Our target is a GAF domain protein from Frankiaceae.

Here is its sequence: MTYDPGDVAAEIVLALRLRLDADRVTLRLDTPGMNFPCAAESTAPGVRAMTTDNSLDQRGAATAQWIMATRQVLVQPDLTAVDPAPPQPLMDVYGVRAQMLAPVVVADVVTGWLSAHSLRPRPWTEDDAATIKAAATVTAQRIDEVRAGPGYTRWLA

And here is the minibinder we start from: MKVKISDEKADKMKKGFESNFPTDSREYKLFRDFYDDFKEKGKNPSESKLARLQAILLIAEEAKRSR

Folding the sequences together gives this model.
């Protein structure tokens, strides 16, 4: 798989969720023939998981298109009045009220993104945005390491 | 599965955690659980525990660089 971060994706999303104190963090990665499936997810206690839900049009989502075009972190403190608008089920089914998306860029390609969710409006700080951006950079570095070979990666050595 | 880690690697991680996290933080306490077991009891961490600690540290260090 071209964009697989290996076995550490779960630990990246968990570490990010804990540091942000977010309700959910997901990693979505481009997989041939699929619509950016969820590669990893971490949820706070009682928060509904999204991992198996492939019904959302991720490629067509205005939020995903925005981060692909800009390569910037999208910061949305209150989803009721935002541009770009998220997919409707994010609010209606999963109760998300605030989010950040950070693009994962590998070899000059946006290969996917990290999402952080809050079930209540949340004024994400500059430190919060820097944190998810950092996690996306760490994710991209790990994908590069896996693609480069059996490696001697900093994760295991 | 357990992963053998050198004293040098563990001590480098310790310096990283000390520079990024207060000693009463959740992150530092999680690191100390590993470090104390490693140094006092000779216990190597699981792959997932090591990966978790690495993710915590690398994200914090990268966030500093990003300003």
């Amino acid at each position: 798989m071209t964009y697989d971060p290996g076995d550490v994706a779960a630990e990246i999303v968990l570490a990010l969720r804990l540091r942000l104190d977010a309700d959910r963090v997901t990693l979505r990665l481009d997989t041939p023939g699929m619509n950016f499936p969820c590669a990893a997810e971490s949820t706070a206690p009682g928060v509904r998981a999204m991992t198996t839900d492939n019904s959302l049009d991720q490629r067509g989502a205005a939020t995903a298109q925005w981060i692909m075009a800009t390569r910037q972190v999208l910061v949305q403190p209150d989803l009721t009045a935002v541009d770009p608008a998220p997919p409707q089920p994010l609010m209606d089914v999963y109760g998300v009220r605030a989010q950040m998306l950070a693009p994962v860029v590998v070899a000059d390609v946006v290969t996917g993104w990290l999402s952080a969710h809050s079930l209540r409006p949340r004024p994400w700080t500059e430190d919060d945005a820097a944190t998810i951006k950092a996690a996306a950079t760490v994710t991209a570095q790990r994908i590069d390491e896996v693609r480069a070979g059996p490696g001697y990666t900093r994760w295991l050595a | 599965m357990k992963v053998k880690i050198s004293d040098e690697k563990a001590d480098k991680m310790k310096k990283g955690f000390e520079s990024n996290f207060p000693t009463d933080s959740r992150e530092y306490k999680l690191f100390r659980d590993f470090y104390d077991d490693f140094k006092e009891k000779g216990k190597n961490p699981s792959e997932s525990k090591l990966a978790r600690l690495q993710a915590i540290l690398l994200i914090a260090e990268e966030a500093k660089r990003s300003r």

Every structure and every effect on binding you are about to see is computed, not measured.

Our first mutant changes the binder's third helix, A to K at position 51 and A to Q at position 55. As long as these swaps are included, the binder is predicted to underperform the template, meaning our best design so far. K51 trades the target's E11 for V8, W155 and a salt bridge with D7, while Q55 gains E11 but loses W155. Perhaps long side chains fit poorly here, though we can't separate the two swaps.

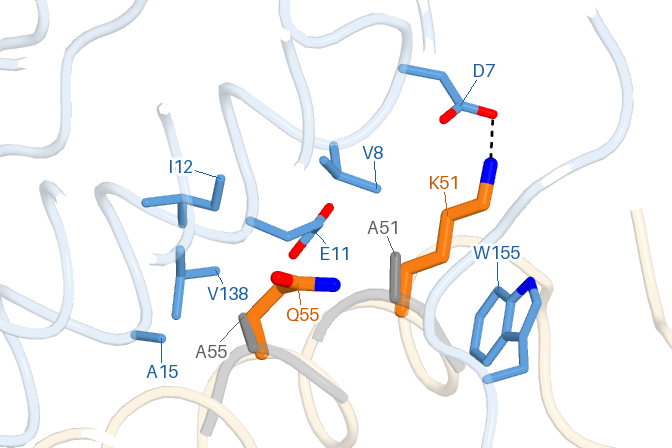
A to K at 51 and A to Q at 55 near the target's D7, E11, I12 and W155, with old side chains gray, new ones orange and target residues blue. Throughout, dashed lines are the polar contacts of just the one model drawn; the text counts only contacts that most of the models share.

Now take L to I at position 30, in the second helix. This mutant's predicted binding outperforms the template's, so it becomes the template. L30 had no steady contact, and I30 only grazes the target's L18. Elsewhere, the binder's A55 picks up the target's E11, and I59 picks up V138, so the benefit may be indirect.

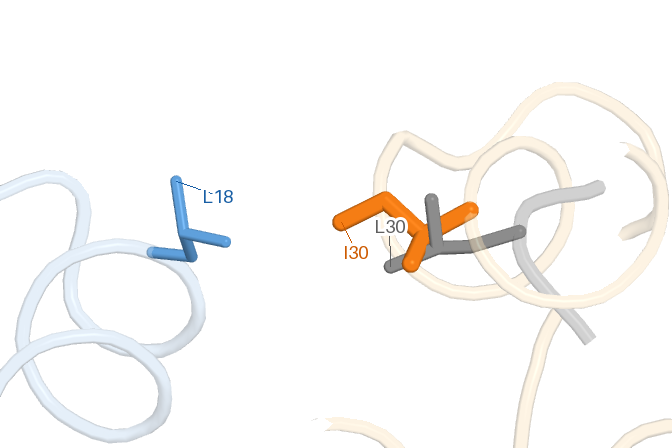
L to I at 30, with the target's L18.

Under K to Q at position 9 and E to N at position 62, predicted affinity goes down sharply. Residue 9, in the first helix, moves from the target's A157 to L156. In the third helix, the shorter N62 keeps the target's A134 but lets go of T137, and the binder's A55 and L58 lose contacts too. Either swap could be responsible.

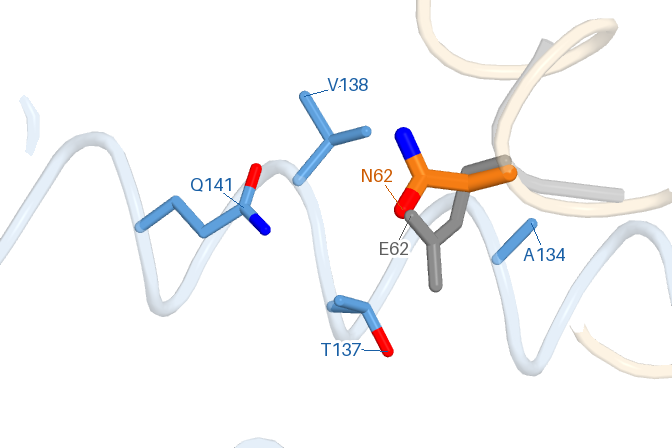
E to N at 62, with the target's A134 and T137.

Next is R to I at position 26, in the second helix. Of the two, template and mutant, the better predicted binder is the template, by a wide margin. R26 lay against the target's L18 and formed a salt bridge with D21, despite the like charge of R17 nearby. Isoleucine touches L18 and R19 but cannot make that bridge. The binder shifts, and although it gains contacts with R19, its A55 and L58 come off the target's W155. The bridge probably helps hold the pose.

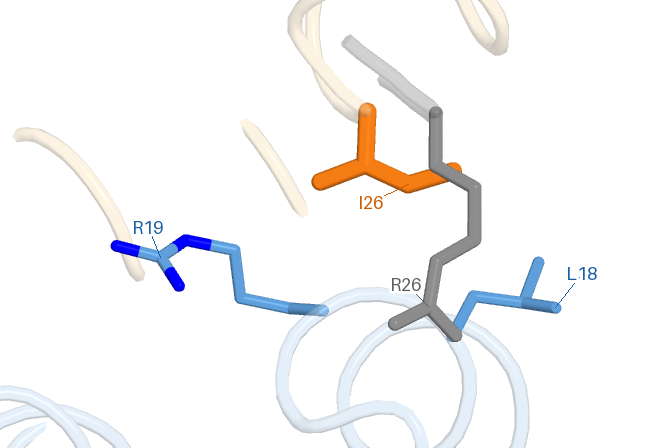
R to I at 26 near the target's L18 and R19, with the old binder laid onto the new pose.

What about S to N at position 48, in the third helix? Basically, it pushes predicted binding nowhere, and we keep the template. Serine brushes the target's E11, and asparagine brushes D7 as well. Such glancing contacts seem to matter little.

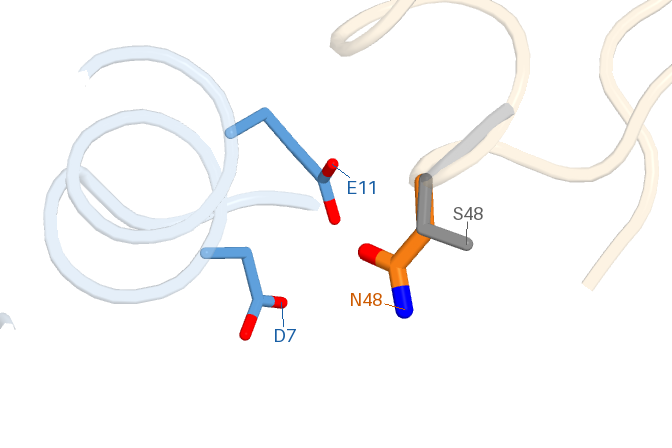
S to N at 48, with the target's D7 and E11.

Next door, we have E to W at position 47. With this swap included, the binder is expected to fall far short of the template. E47 had no steady contact to lose, yet the mutant can't be placed reliably on the target. The bulky ring may get in the way, but that is a guess.

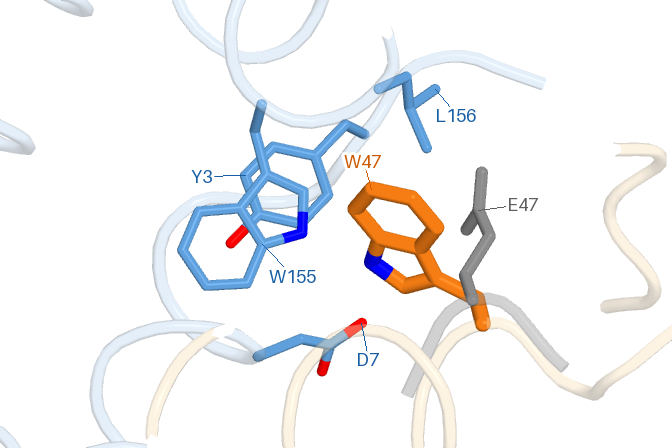
E to W at 47, with the target's Y3, D7, W155 and L156.

Further along that helix comes I to L at position 59. This mutant's modelled binding badly underperforms the template's. I59 nestles against the target's A135 and V138, whereas with leucine no dependable arrangement emerges. The two are equally large and similarly hydrophobic, so this spot appears to care about where the side chain branches.

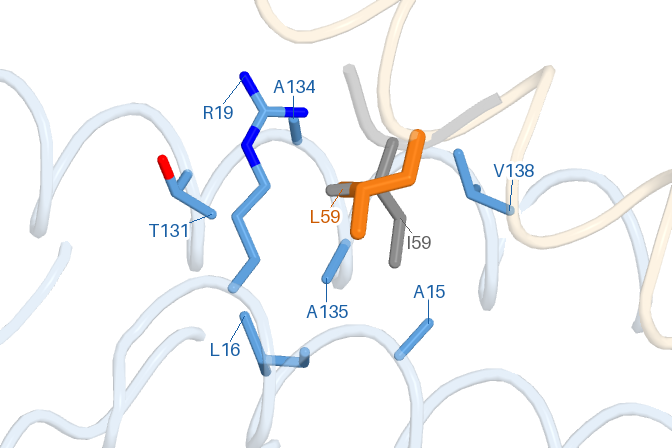
I to L at 59, with target residues including A135 and V138.

Under F to E at position 21, in a binder loop, predicted affinity holds steady, and the template stays. Packing against the target's R19 becomes a salt bridge with it, and the binder's E27 touches R19 too. Meanwhile, I56 loses the target's A15 and I59 loses V138. The gains and losses may simply cancel.

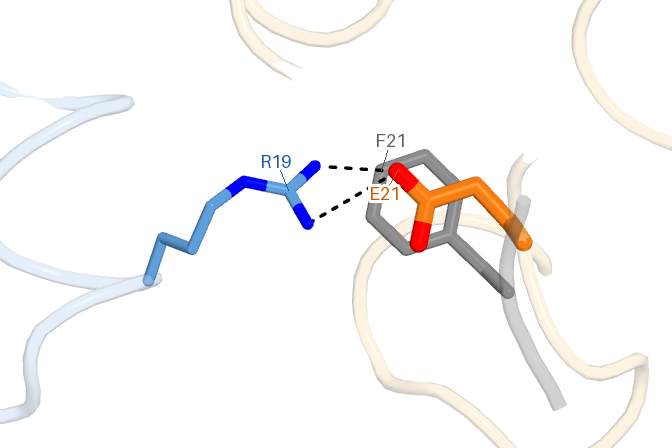
F to E at 21, with the target's R19.

Now we pair Q to I at position 54 with I to E at position 59, both in the third helix. Of the two designs, the template is by far the better predicted binder. Q54 lay on the target's W155 and hydrogen-bonded to its backbone, which an isoleucine side chain cannot do. E59 brings a charge to the nonpolar A135 and V138. Either could explain why the mutant has no convincing pose.

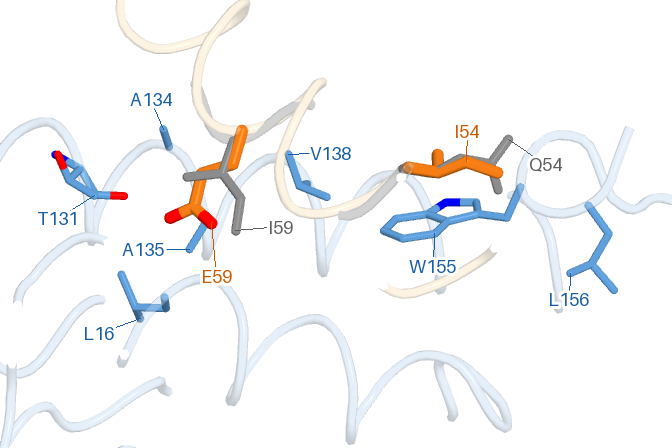
Q to I at 54 and I to E at 59 near the target's A135, V138 and W155, with the mutant laid onto the earlier design's pose.

On the same helix, try L to I at position 50 with A to I at position 55. Basically, the pair pushes predicted binding downward. I50 reaches the target's L156, where leucine had no steady contact. I55 touches the same target residues as alanine did, E11, I12 and W155, but the binder's A51 loses E11.

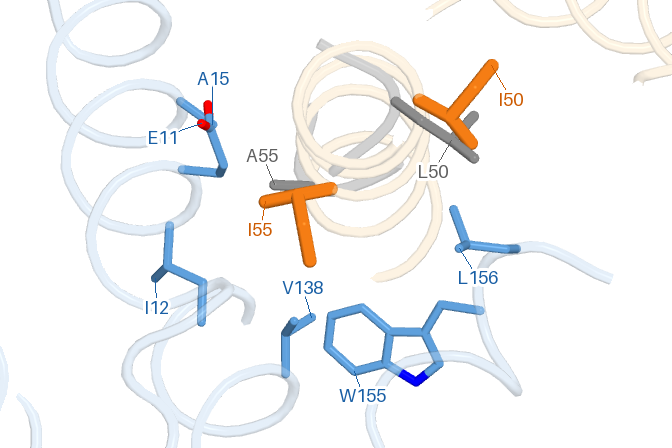
L to I at 50 and A to I at 55, with the target's E11, I12, W155 and L156.

Here is L to I at position 50 alone. With just this swap, the binder is predicted to track the template closely, so we don't adopt it. I50 again meets the target's L156, while I59 slips off V138. That points to position 55 as the trouble in the pair, plausibly because there is little room beyond an alanine.

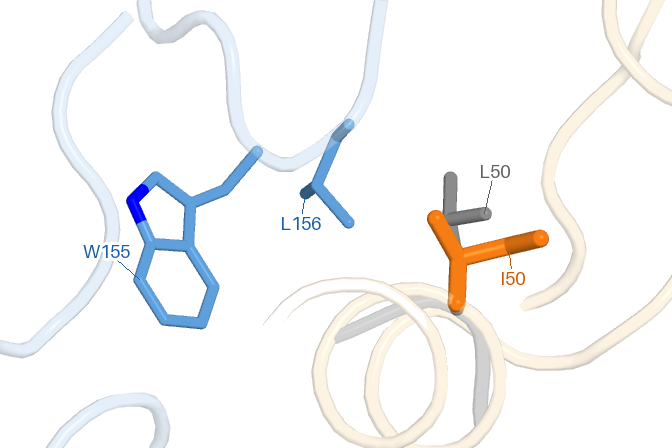
L to I at 50, with the target's W155 and L156.

The next mutant has K to R at position 9 and I to Y at position 59. Its computed binding falls far below the template's. K9 touched the target's A157 and I59 sat against A135 and V138, but now the binding pose is uncertain. A large ring at a site that didn't tolerate leucine is the natural suspect, although the arginine isn't tested alone.

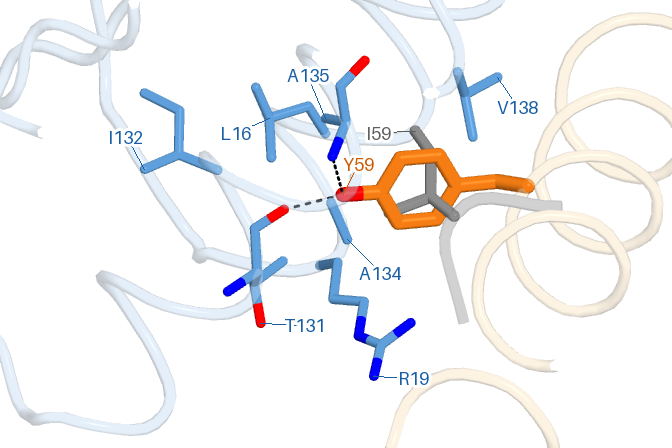
I to Y at 59, with target residues including L16, A135 and V138.

Under E to I at position 47, predicted affinity goes down. Isoleucine touches the target's Y3, where glutamate held on to nothing steadily, so the contacts don't explain the drop. Like tryptophan, it may be too hydrophobic for this position.

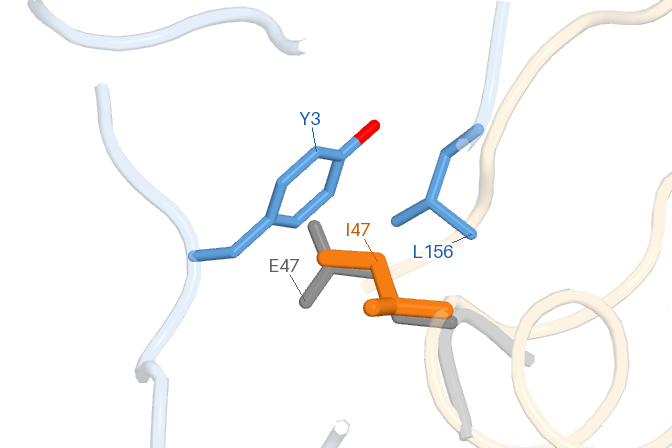
E to I at 47, with the target's Y3 and L156.

Consider R to L at position 52, in the third helix. Of template and mutant, the better predicted binder is the mutant, and we carry it forward. Leucine gives up a salt bridge with the target's E11, but still packs against E11 and L14 and adds A15, while the binder's I59 loses V138. Covering that largely nonpolar patch seems to be worth more than the charge pair.

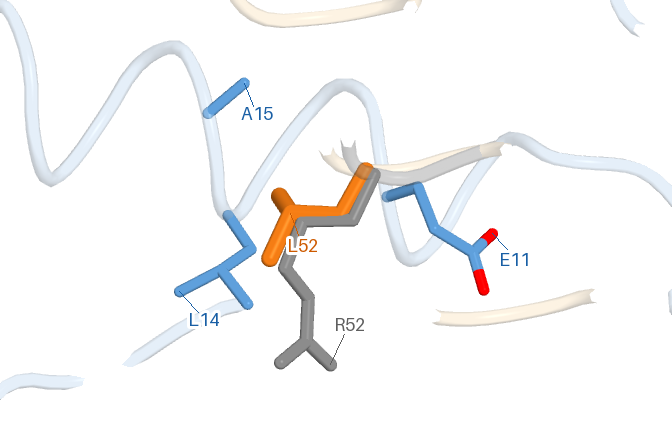
R to L at 52, with the target's E11, L14 and A15.

Now for E to K at position 47 with A to V at position 63, far apart on the third helix. Basically, they push predicted binding upward, and this is our new template. K47 forms a salt bridge with the target's acidic D7. V63, like the alanine, only skims the target's A130, T131 and A134, now with R19 as well. The binder's Q54 trades a hydrogen bond to the backbone of the target's R154 for one to L156, I59 gains A15, and K9 leaves A157. The new salt bridge is an appealing explanation, but neither swap is tested alone.

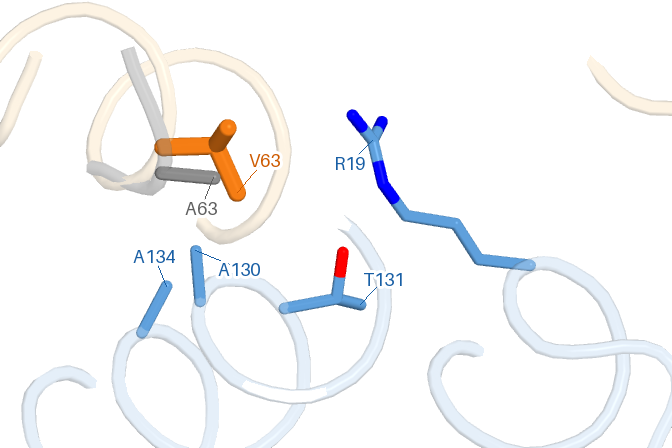
A to V at 63, with the target's R19, A130, T131 and A134.

Take Q to E at position 54. As long as it is included, the binder is expected to underperform the template. Q54 rested on the target's W155 and L156 and hydrogen-bonded to the backbone of L156 and A157. E54 merely grazes the target's Y3, and the binder's K47, L50 and A55 lose contacts too. Glutamate has nearly the same shape but is charged and cannot donate a hydrogen bond, so the amide is probably what counts.

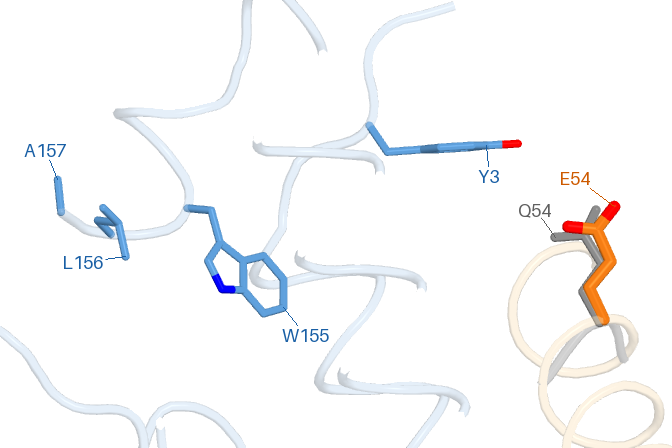
Q to E at 54, with the target's Y3, W155, L156 and A157.

Over in the second helix, we have E to P at position 27. This mutant's predicted binding underperforms the template's. Light contacts with the target's L18 and R19 disappear, the neighboring R26 loses its salt bridge to the target's D21, and A55 and I59 lose some packing. Proline constrains the backbone and may pull R26 out of position.

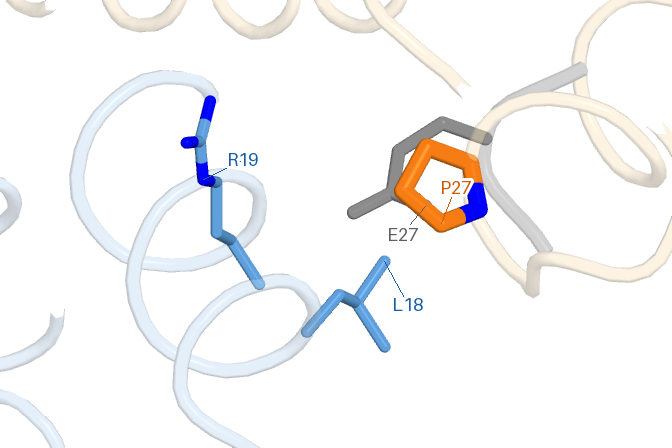
E to P at 27, with the target's L18 and R19.

Under E to L at position 62, predicted affinity drops steeply. Leucine touches the target's A134 and T137, just as glutamate did. Elsewhere, the binder's V63 settles against T131, Q54 moves a backbone hydrogen bond from L156 to W155, L50 leaves L156 and A55 leaves E11. The local contacts don't account for so large a drop, but with the earlier asparagine mutant in mind, glutamate's length and charge may both matter.

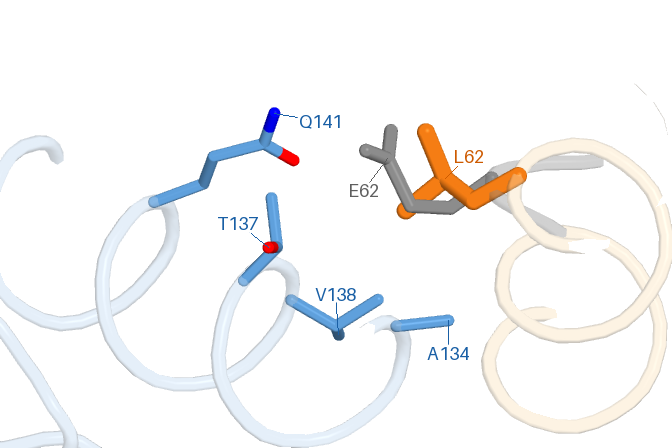
E to L at 62, with the target's A134, T137, V138 and Q141.

So the best design overall carries L to I at position 30, E to K at position 47, R to L at position 52 and A to V at position 63. It is predicted to bind far better than the starting design, with a confidently modelled interface.

Here is its sequence: MKVKISDEKADKMKKGFESNFPTDSREYKIFRDFYDDFKEKGKNPSKSKLALLQAILLIAEEVKRSR

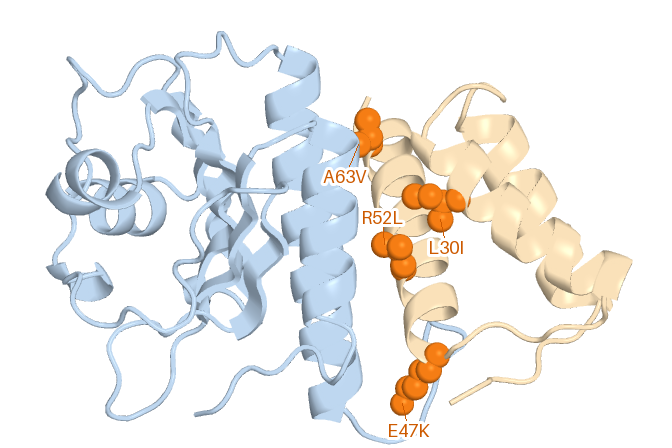
The whole final complex, with the target pale blue, the binder pale orange and the side chains that differ from the start as orange spheres.

What does this target want? The predictions favor a binder whose third helix lays well-fitted nonpolar side chains on it. That means leucine at 52 against the target's E11, L14 and A15, a small alanine at 55 against I12 and W155, and isoleucine at 59 against A15, L16 and A135. The binder's A51, I56 and L58 complete that face, though 56 and 58 were never varied.

Around this core, the predictions favor glutamine at 54 to hydrogen-bond with the target's C-terminal backbone, arginine at 26 to pair with its D21, and glutamate at 62 beside its A134 and T137. They also favor isoleucine at 30 and, as a pair, lysine at 47 facing the target's D7 with valine at 63. Positions 21, 48 and 50 tolerate the swaps we tried.

They argue against extra bulk at 55, even a subtle change of shape at 59, glutamate at 54, proline at 27, and hydrophobic replacements at 26, 47 or 62. For this target, a new contact counts for little in the predictions unless it leaves the rest of the interface well seated.